# Substitutions in a minibinder against a DUF1330 protein

The surface covered by this binder combined a helical stretch, rich in nonpolar side chains, with a neighboring strand that offered backbone hydrogen-bonding groups and an aspartate, and a loop bearing a histidine. It belonged to a DUF1330 domain-containing protein from Burkholderiaceae.

Target sequence: MTKGYIFAEVTIHSANAEWNEYSSKVQATLDAYGGVFLIRGGAENVLEGTKEGGTIVVLEFESPRRAEEWYASTAYQDILPLRLRNADARVMCLAGAN

Starting minibinder, 73 residues: DAPVEELLNAAEGIVRLAERRLGNLEDLLSAFEPKERRFRKAVGRADISGEERRRHRARMRSLRRRMDAVLAQ

Predicted starting complex, target first:
């Protein structure tokens, strides 16, 4: 069974009350789907090339399907506009190597 | 200070959500319009060629047409 991952690059433009609400609520949306943060920003050491994107986030799920179900869930979709209004992001669902 | 391409990519992400009927369309539009406004400011200020600027503007117009098409349904 292949693990599923959400990879995101997030550039926050407005660290305001809406963004704080999104950030405080996202964990609860993950719990029902078994999602866990493996990387949630932090120090970056660029070893080759240039980094042009924002903060990196990686979530792990038991499968790619489970990751996609979380993203499409009512719970996540209800808070997603808070991120969309206050950040620019690139978000992908990836299959683990096994 | 986001590069013009980051704004275009983020706006396209919203259009794709709308095309997939994922989420509330009013909420998606409310997130799209500020990115469109930020794009207009950023693309005018960017240190890029006139040809590059025209390509970026054409891409945003296409994204707006796609968004409008979803809203008209």
């Amino acid at each position: 069974m292949t693990k599923g991952y959400i990879f995101a690059e997030v550039t926050i433009h407005s660290a305001n009350a809406e963004w704080n609400e999104y950030s405080s609520k996202v964990q609860a949306t993950l719990d029902a789907y078994g999602g866990v943060f493996l990387i949630r920003g932090g120090a970056e050491n660029v070893l080759e090339g240039t980094k042009e994107g924002g903060t990196i986030v990686v979530l792990e799920f038991e499968s790619p399907r489970r990751a996609e179900e979380w993203y499409a869930s009512t719970a996540y979709q209800d808070i997603l506009p808070l991120r969309l209004r206050n950040a620019d992001a690139r978000v992908m669902c990836l299959a683990g190597a096994n | 200070d986001a590069p013009v391409e980051e704004l275009l990519n983020a706006a396209e992400g919203i259009v794709r959500l709308a095309e997939r009927r994922l989420g509330n369309l009013e909420d998606l539009l409310s997130a799209f319009e500020p990115k469109e406004r930020r794009f207009r400011k950023a693309v005018g200020r960017a240190d890029i060629s006139g040809e590059e600027r025209r390509r970026h503007r054409a891409r945003m117009r296409s994204l707006r047409r796609r968004m409008d098409a979803v809203l008209a349904q």

Every structure here, and every gain, loss or tie in binding, was estimated by computation rather than measured.

In the binder's first helix, Ala10, Ile14 and Leu17 rested on target Asp88, Leu84 and Tyr71, respectively. A loop passed target Gln77 and led into the second helix, which covered target Pro81, Leu84, Arg85, Asp88 and His13. This design was the first running best, and each mutant was built from and compared with the running best of the moment.

## Lys35Asp

Predicted affinity for the Lys35Asp mutant fell sharply. In the second helix, Lys35 had hydrogen-bonded to the backbone of target Leu84 and Ala87 and formed a salt bridge with Asp88. The mutant had no reliable binding pose. Aspartate probably could not replace those bonds and would have repelled Asp88.

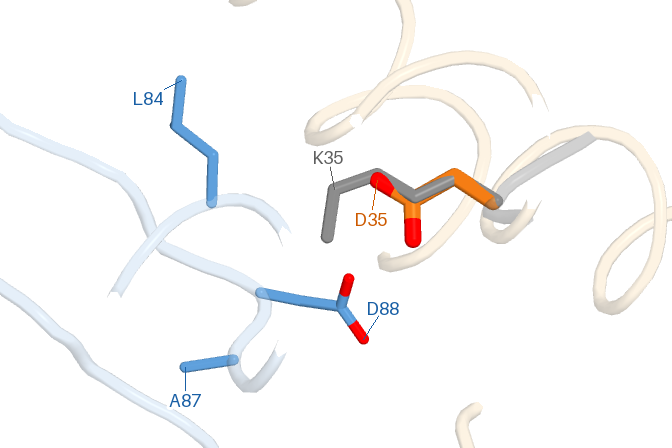
Lys35Asp laid onto the earlier pose, with the old side chain gray, the new one orange, and target Leu84, Ala87 and Asp88 blue. These views use one predicted model apiece and draw its polar contacts as dashes; some don't hold up in repeat predictions, and the text doesn't count them.

## Leu22Val and Leu28Arg

Leu22Val with Leu28Arg was computed to be strongly unfavorable against this target. Loop residue Leu22 had only grazed target Ala72 and Gln77, and second-helix Leu28 had grazed Leu84. Such light contacts did not explain why the mutant could not be placed confidently, and neither substitution could be blamed alone.

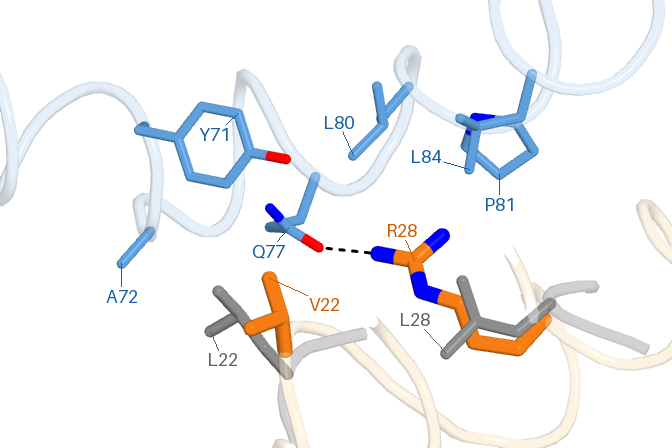
Leu22Val and Leu28Arg with target Tyr71, Ala72, Gln77, Leu80, Pro81 and Leu84.

## Lys35His and Arg38Leu

With Lys35His and Arg38Leu in place, the binder was predicted to bind far more loosely, with no dependable pose. Arg38, a turn beyond Lys35, had lain against target His13, hydrogen-bonded to it and paired with Asp88. Removing both positive partners of Asp88 was a plausible cause.

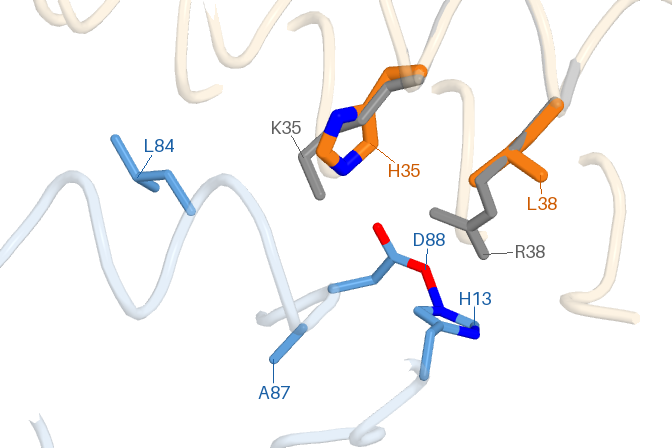
Lys35His and Arg38Leu laid onto the earlier pose, with target His13, Leu84, Ala87 and Asp88.

## Pro34Ile

The Pro34Ile mutant gained predicted affinity and became the running best. Proline had made no lasting target contact, whereas isoleucine packed against target Arg85. It may also have steadied the second helix, since proline lacks the amide hydrogen that helices use. The gain came although binder Ser30 lost its hydrogen bond to Arg85, and binder Arg38 lost its His13 hydrogen bond and Asp88 salt bridge.

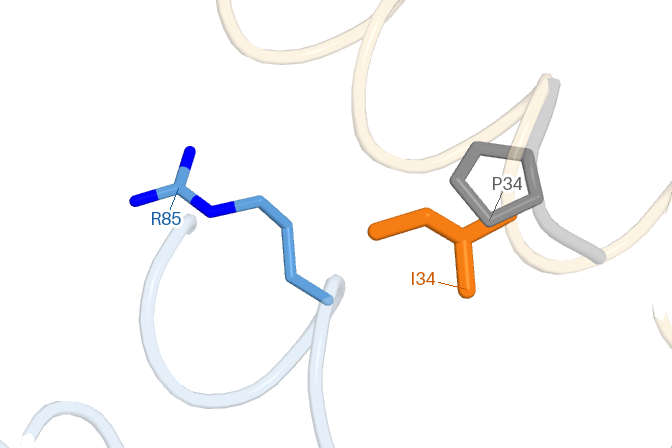
Pro34Ile beside target Arg85.

## Ala31Met

For Ala31Met, the computed verdict was strongly unfavorable. Ala31, in the second helix, had nestled against target Leu84 and Arg85, and methionine left no convincing pose. The space probably suited a methyl group but not a long side chain.

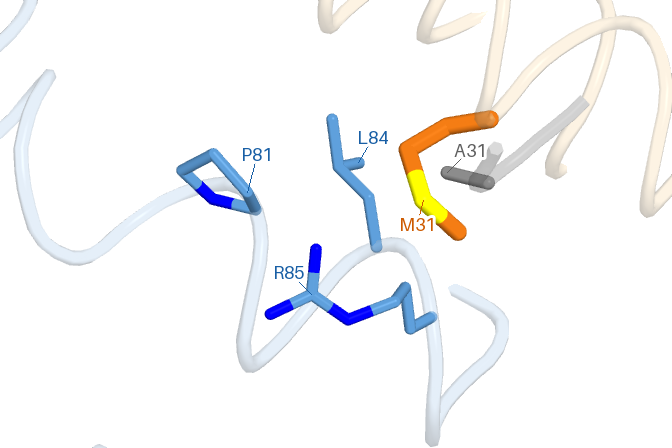
Ala31Met with target Pro81, Leu84 and Arg85.

## Gly23Leu

The predicted consequence of Gly23Leu was weakened binding. The loop glycine's backbone had hydrogen-bonded to target Gln77. Leucine instead lay against Gln77, Leu80 and Pro81, while binder Ile14 lost its contact with target Leu84. The added bulk may have shifted the binder, costing more than the new packing returned.

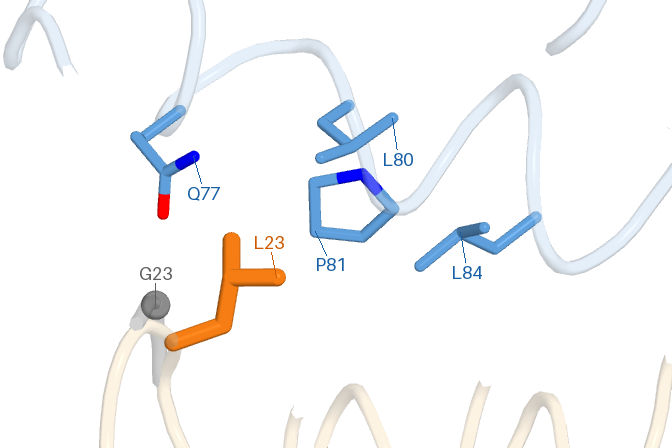
Gly23Leu with target Gln77, Leu80, Pro81 and Leu84.

## Glu5Arg and Glu6Arg

Predicted affinity for the mutant carrying Glu5Arg and Glu6Arg rose greatly, and both joined Ile34 in the running best. In the first helix, Glu5 had lacked a steady partner, and Glu6 had sat near the like charge of target Asp88. Arg5 now formed a salt bridge with target Glu52, while Arg6 touched Thr11 and hydrogen-bonded to the Glu52 backbone. Better charge matching probably helped, though the two contributions were not separated.

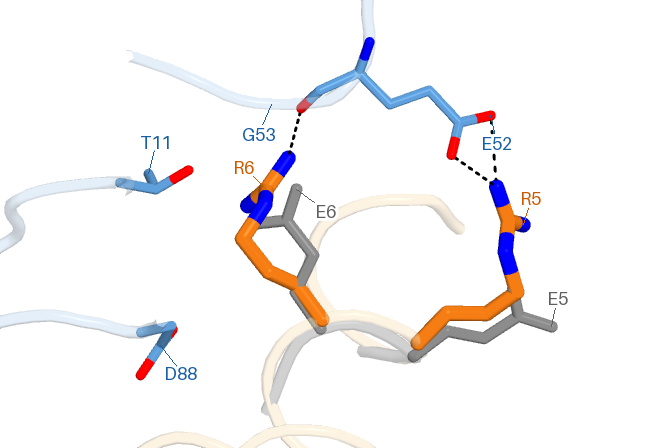
Glu5Arg and Glu6Arg with target Thr11, Glu52, Gly53 and Asp88.

## Leu28Gln and Arg38His

Leu28Gln with Arg38His was modelled as highly unfavorable. Leu28 had brushed target Leu84, while Arg38 by now packed against His13 and hydrogen-bonded to both His13 and Ser14. No trustworthy pose emerged. The lost hydrophobic side chain, histidine's shorter reach, or both could have been responsible.

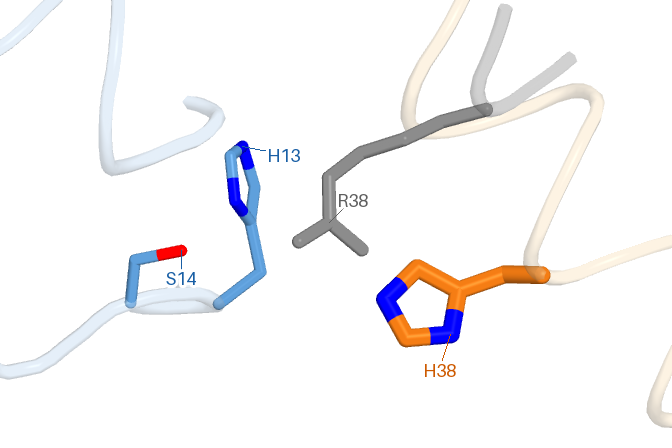
Arg38His laid onto the earlier pose, with target His13 and Ser14.

## Asp27Phe

With Asp27Phe, the binder was expected to hold the target more loosely. Both side chains at this second-helix position rested on target Pro81, and binder Arg6 even gained a salt bridge with Asp88. The contacts did not explain the decline.

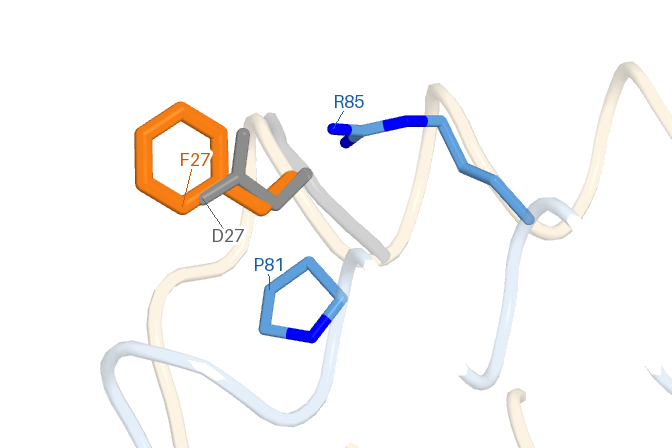
Asp27Phe with target Pro81 and Arg85.

## Arg38Ala

The Arg38Ala mutant lost predicted affinity. Alanine kept neither the packing against target His13 nor the hydrogen bonds to His13 and Ser14. Binder Arg6 again paired with Asp88, but that apparently could not offset a side chain too short to reach the target's loop.

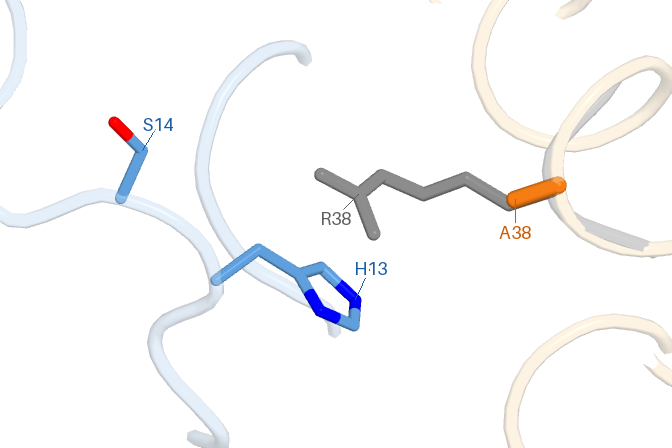
Arg38Ala with target His13 and Ser14.

## Asp27Ile

For Asp27Ile, the predicted verdict was strongly unfavorable. Isoleucine still met target Pro81, and binder Lys35 gained packing against Asp88, so the contacts again offered no explanation. Since both hydrophobic replacements did worse, aspartate's charge or polarity may have mattered.

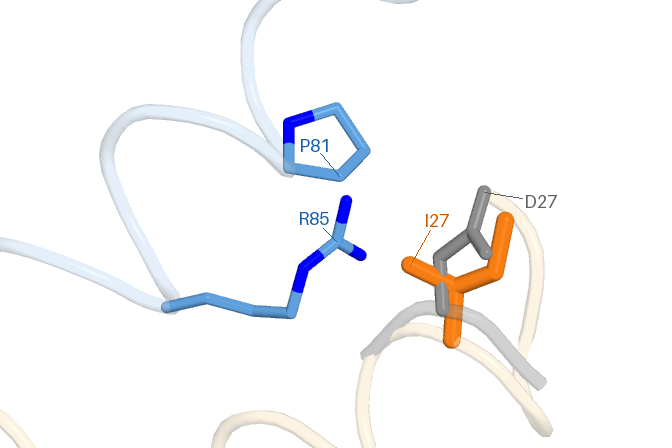
Asp27Ile with target Pro81 and Arg85.

## Arg38Tyr

The computed consequence of Arg38Tyr was roughly preserved binding, and the running best kept arginine. Tyrosine lay against target His13 without the hydrogen bonds to His13 and Ser14. Set beside the alanine result, this suggested that covering His13 mattered more than those bonds.

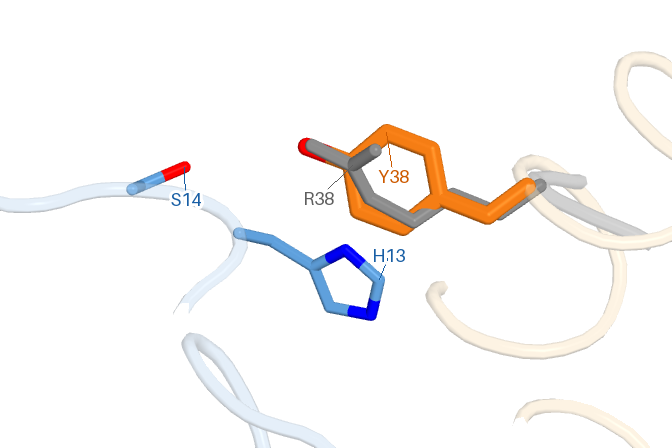
Arg38Tyr with target His13 and Ser14.

## Leu22His and Ala31Asp

Predicted affinity for the mutant carrying Leu22His and Ala31Asp dropped steeply, and its placement was uncertain. Leu22 had by now settled against target Tyr71, Ala72 and Gln77, with Ala31 still against Leu84 and Arg85. Burying polar groups at either site could have been costly, because they must shed bound water.

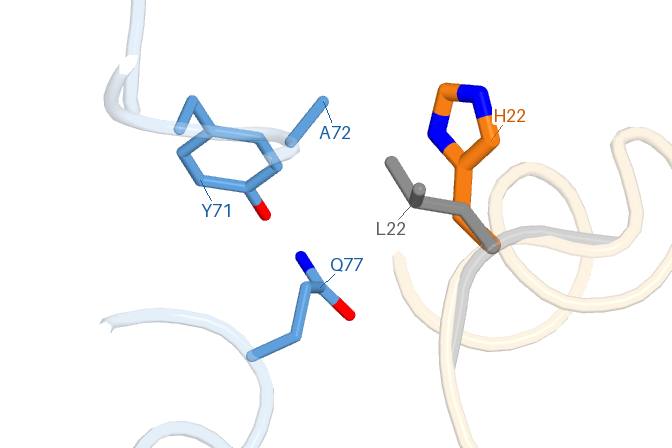
Leu22His laid onto the earlier pose, with target Tyr71, Ala72 and Gln77.

## Ala10Asn and Arg38Leu

Ala10Asn with Arg38Leu was predicted to be unfavorable. In the first helix, Asn10 kept alanine's contact with target Asp88 and added a hydrogen bond to the Ala89 backbone. Leu38 retained the His13 packing but not arginine's hydrogen bonds. Elsewhere, binder Arg6 gained a salt bridge with Asp88, while Arg5 lost its bridge to Glu52. The decline could not be assigned to either substitution.

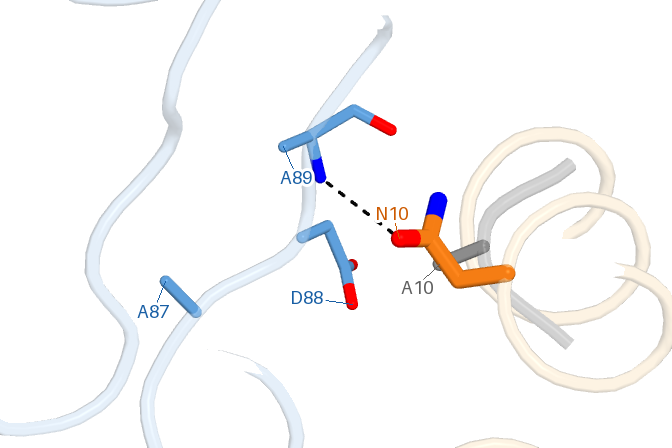
Ala10Asn with target Ala87, Asp88 and Ala89.

## Leu7Ile

With Leu7Ile, the binder was predicted to bind more tightly, and this mutant became the running best. Both side chains at this first-helix position only skimmed target Asp88, but binder Arg38 regained its salt bridge with that residue. The benefit may therefore have been indirect, through a small adjustment in how the helices sat.

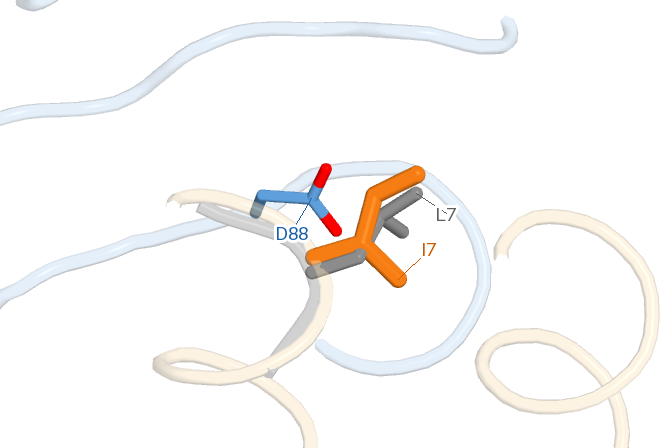
Leu7Ile beside target Asp88.

## Arg5Gly and Ile34Met

The mutant carrying Arg5Gly and Ile34Met lost modelled affinity and was not kept. Glycine gave up the salt bridge with target Glu52, and methionine only brushed His13 and Arg85, where isoleucine had packed against Arg85. Either loss could have contributed.

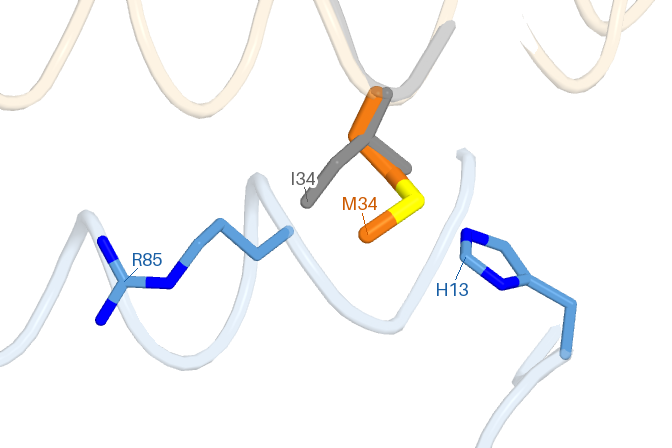
Ile34Met with target His13 and Arg85.

## The overall best design

The best design carried Glu5Arg, Glu6Arg, Leu7Ile and Pro34Ile. It was predicted to bind far better than the start, with a confidently modelled interface.

Final sequence: DAPVRRILNAAEGIVRLAERRLGNLEDLLSAFEIKERRFRKAVGRADISGEERRRHRARMRSLRRRMDAVLAQ

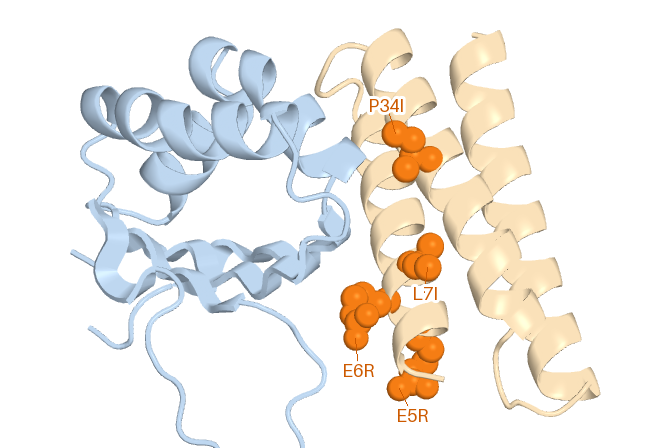
The whole final complex, with the target pale blue, the binder pale orange, and side chains that differ from the start as orange spheres.

## What this target wants from a binder

The predictions favored positive charge facing target Glu52 and Asp88: arginines at binder positions 5 and 6, and a lysine at 35 that also reached the target backbone. Position 38 did best with a large side chain covering target His13, either arginine or tyrosine.

Along the target's helical stretch, they favored a small alanine at binder position 31, isoleucine at 34, glycine at 23 and aspartate at 27. Binder Ile14, Leu17 and Leu22 supplied nonpolar packing, though none was varied alone. At the edge of the interface, isoleucine was preferred to leucine at 7.

The predictions argued against negative charge at 35, bulk at 23 or 31, hydrophobic replacements at 27, and truncation to alanine at 38. Changes to Leu22 and Leu28 also looked risky, although that evidence came only from paired substitutions.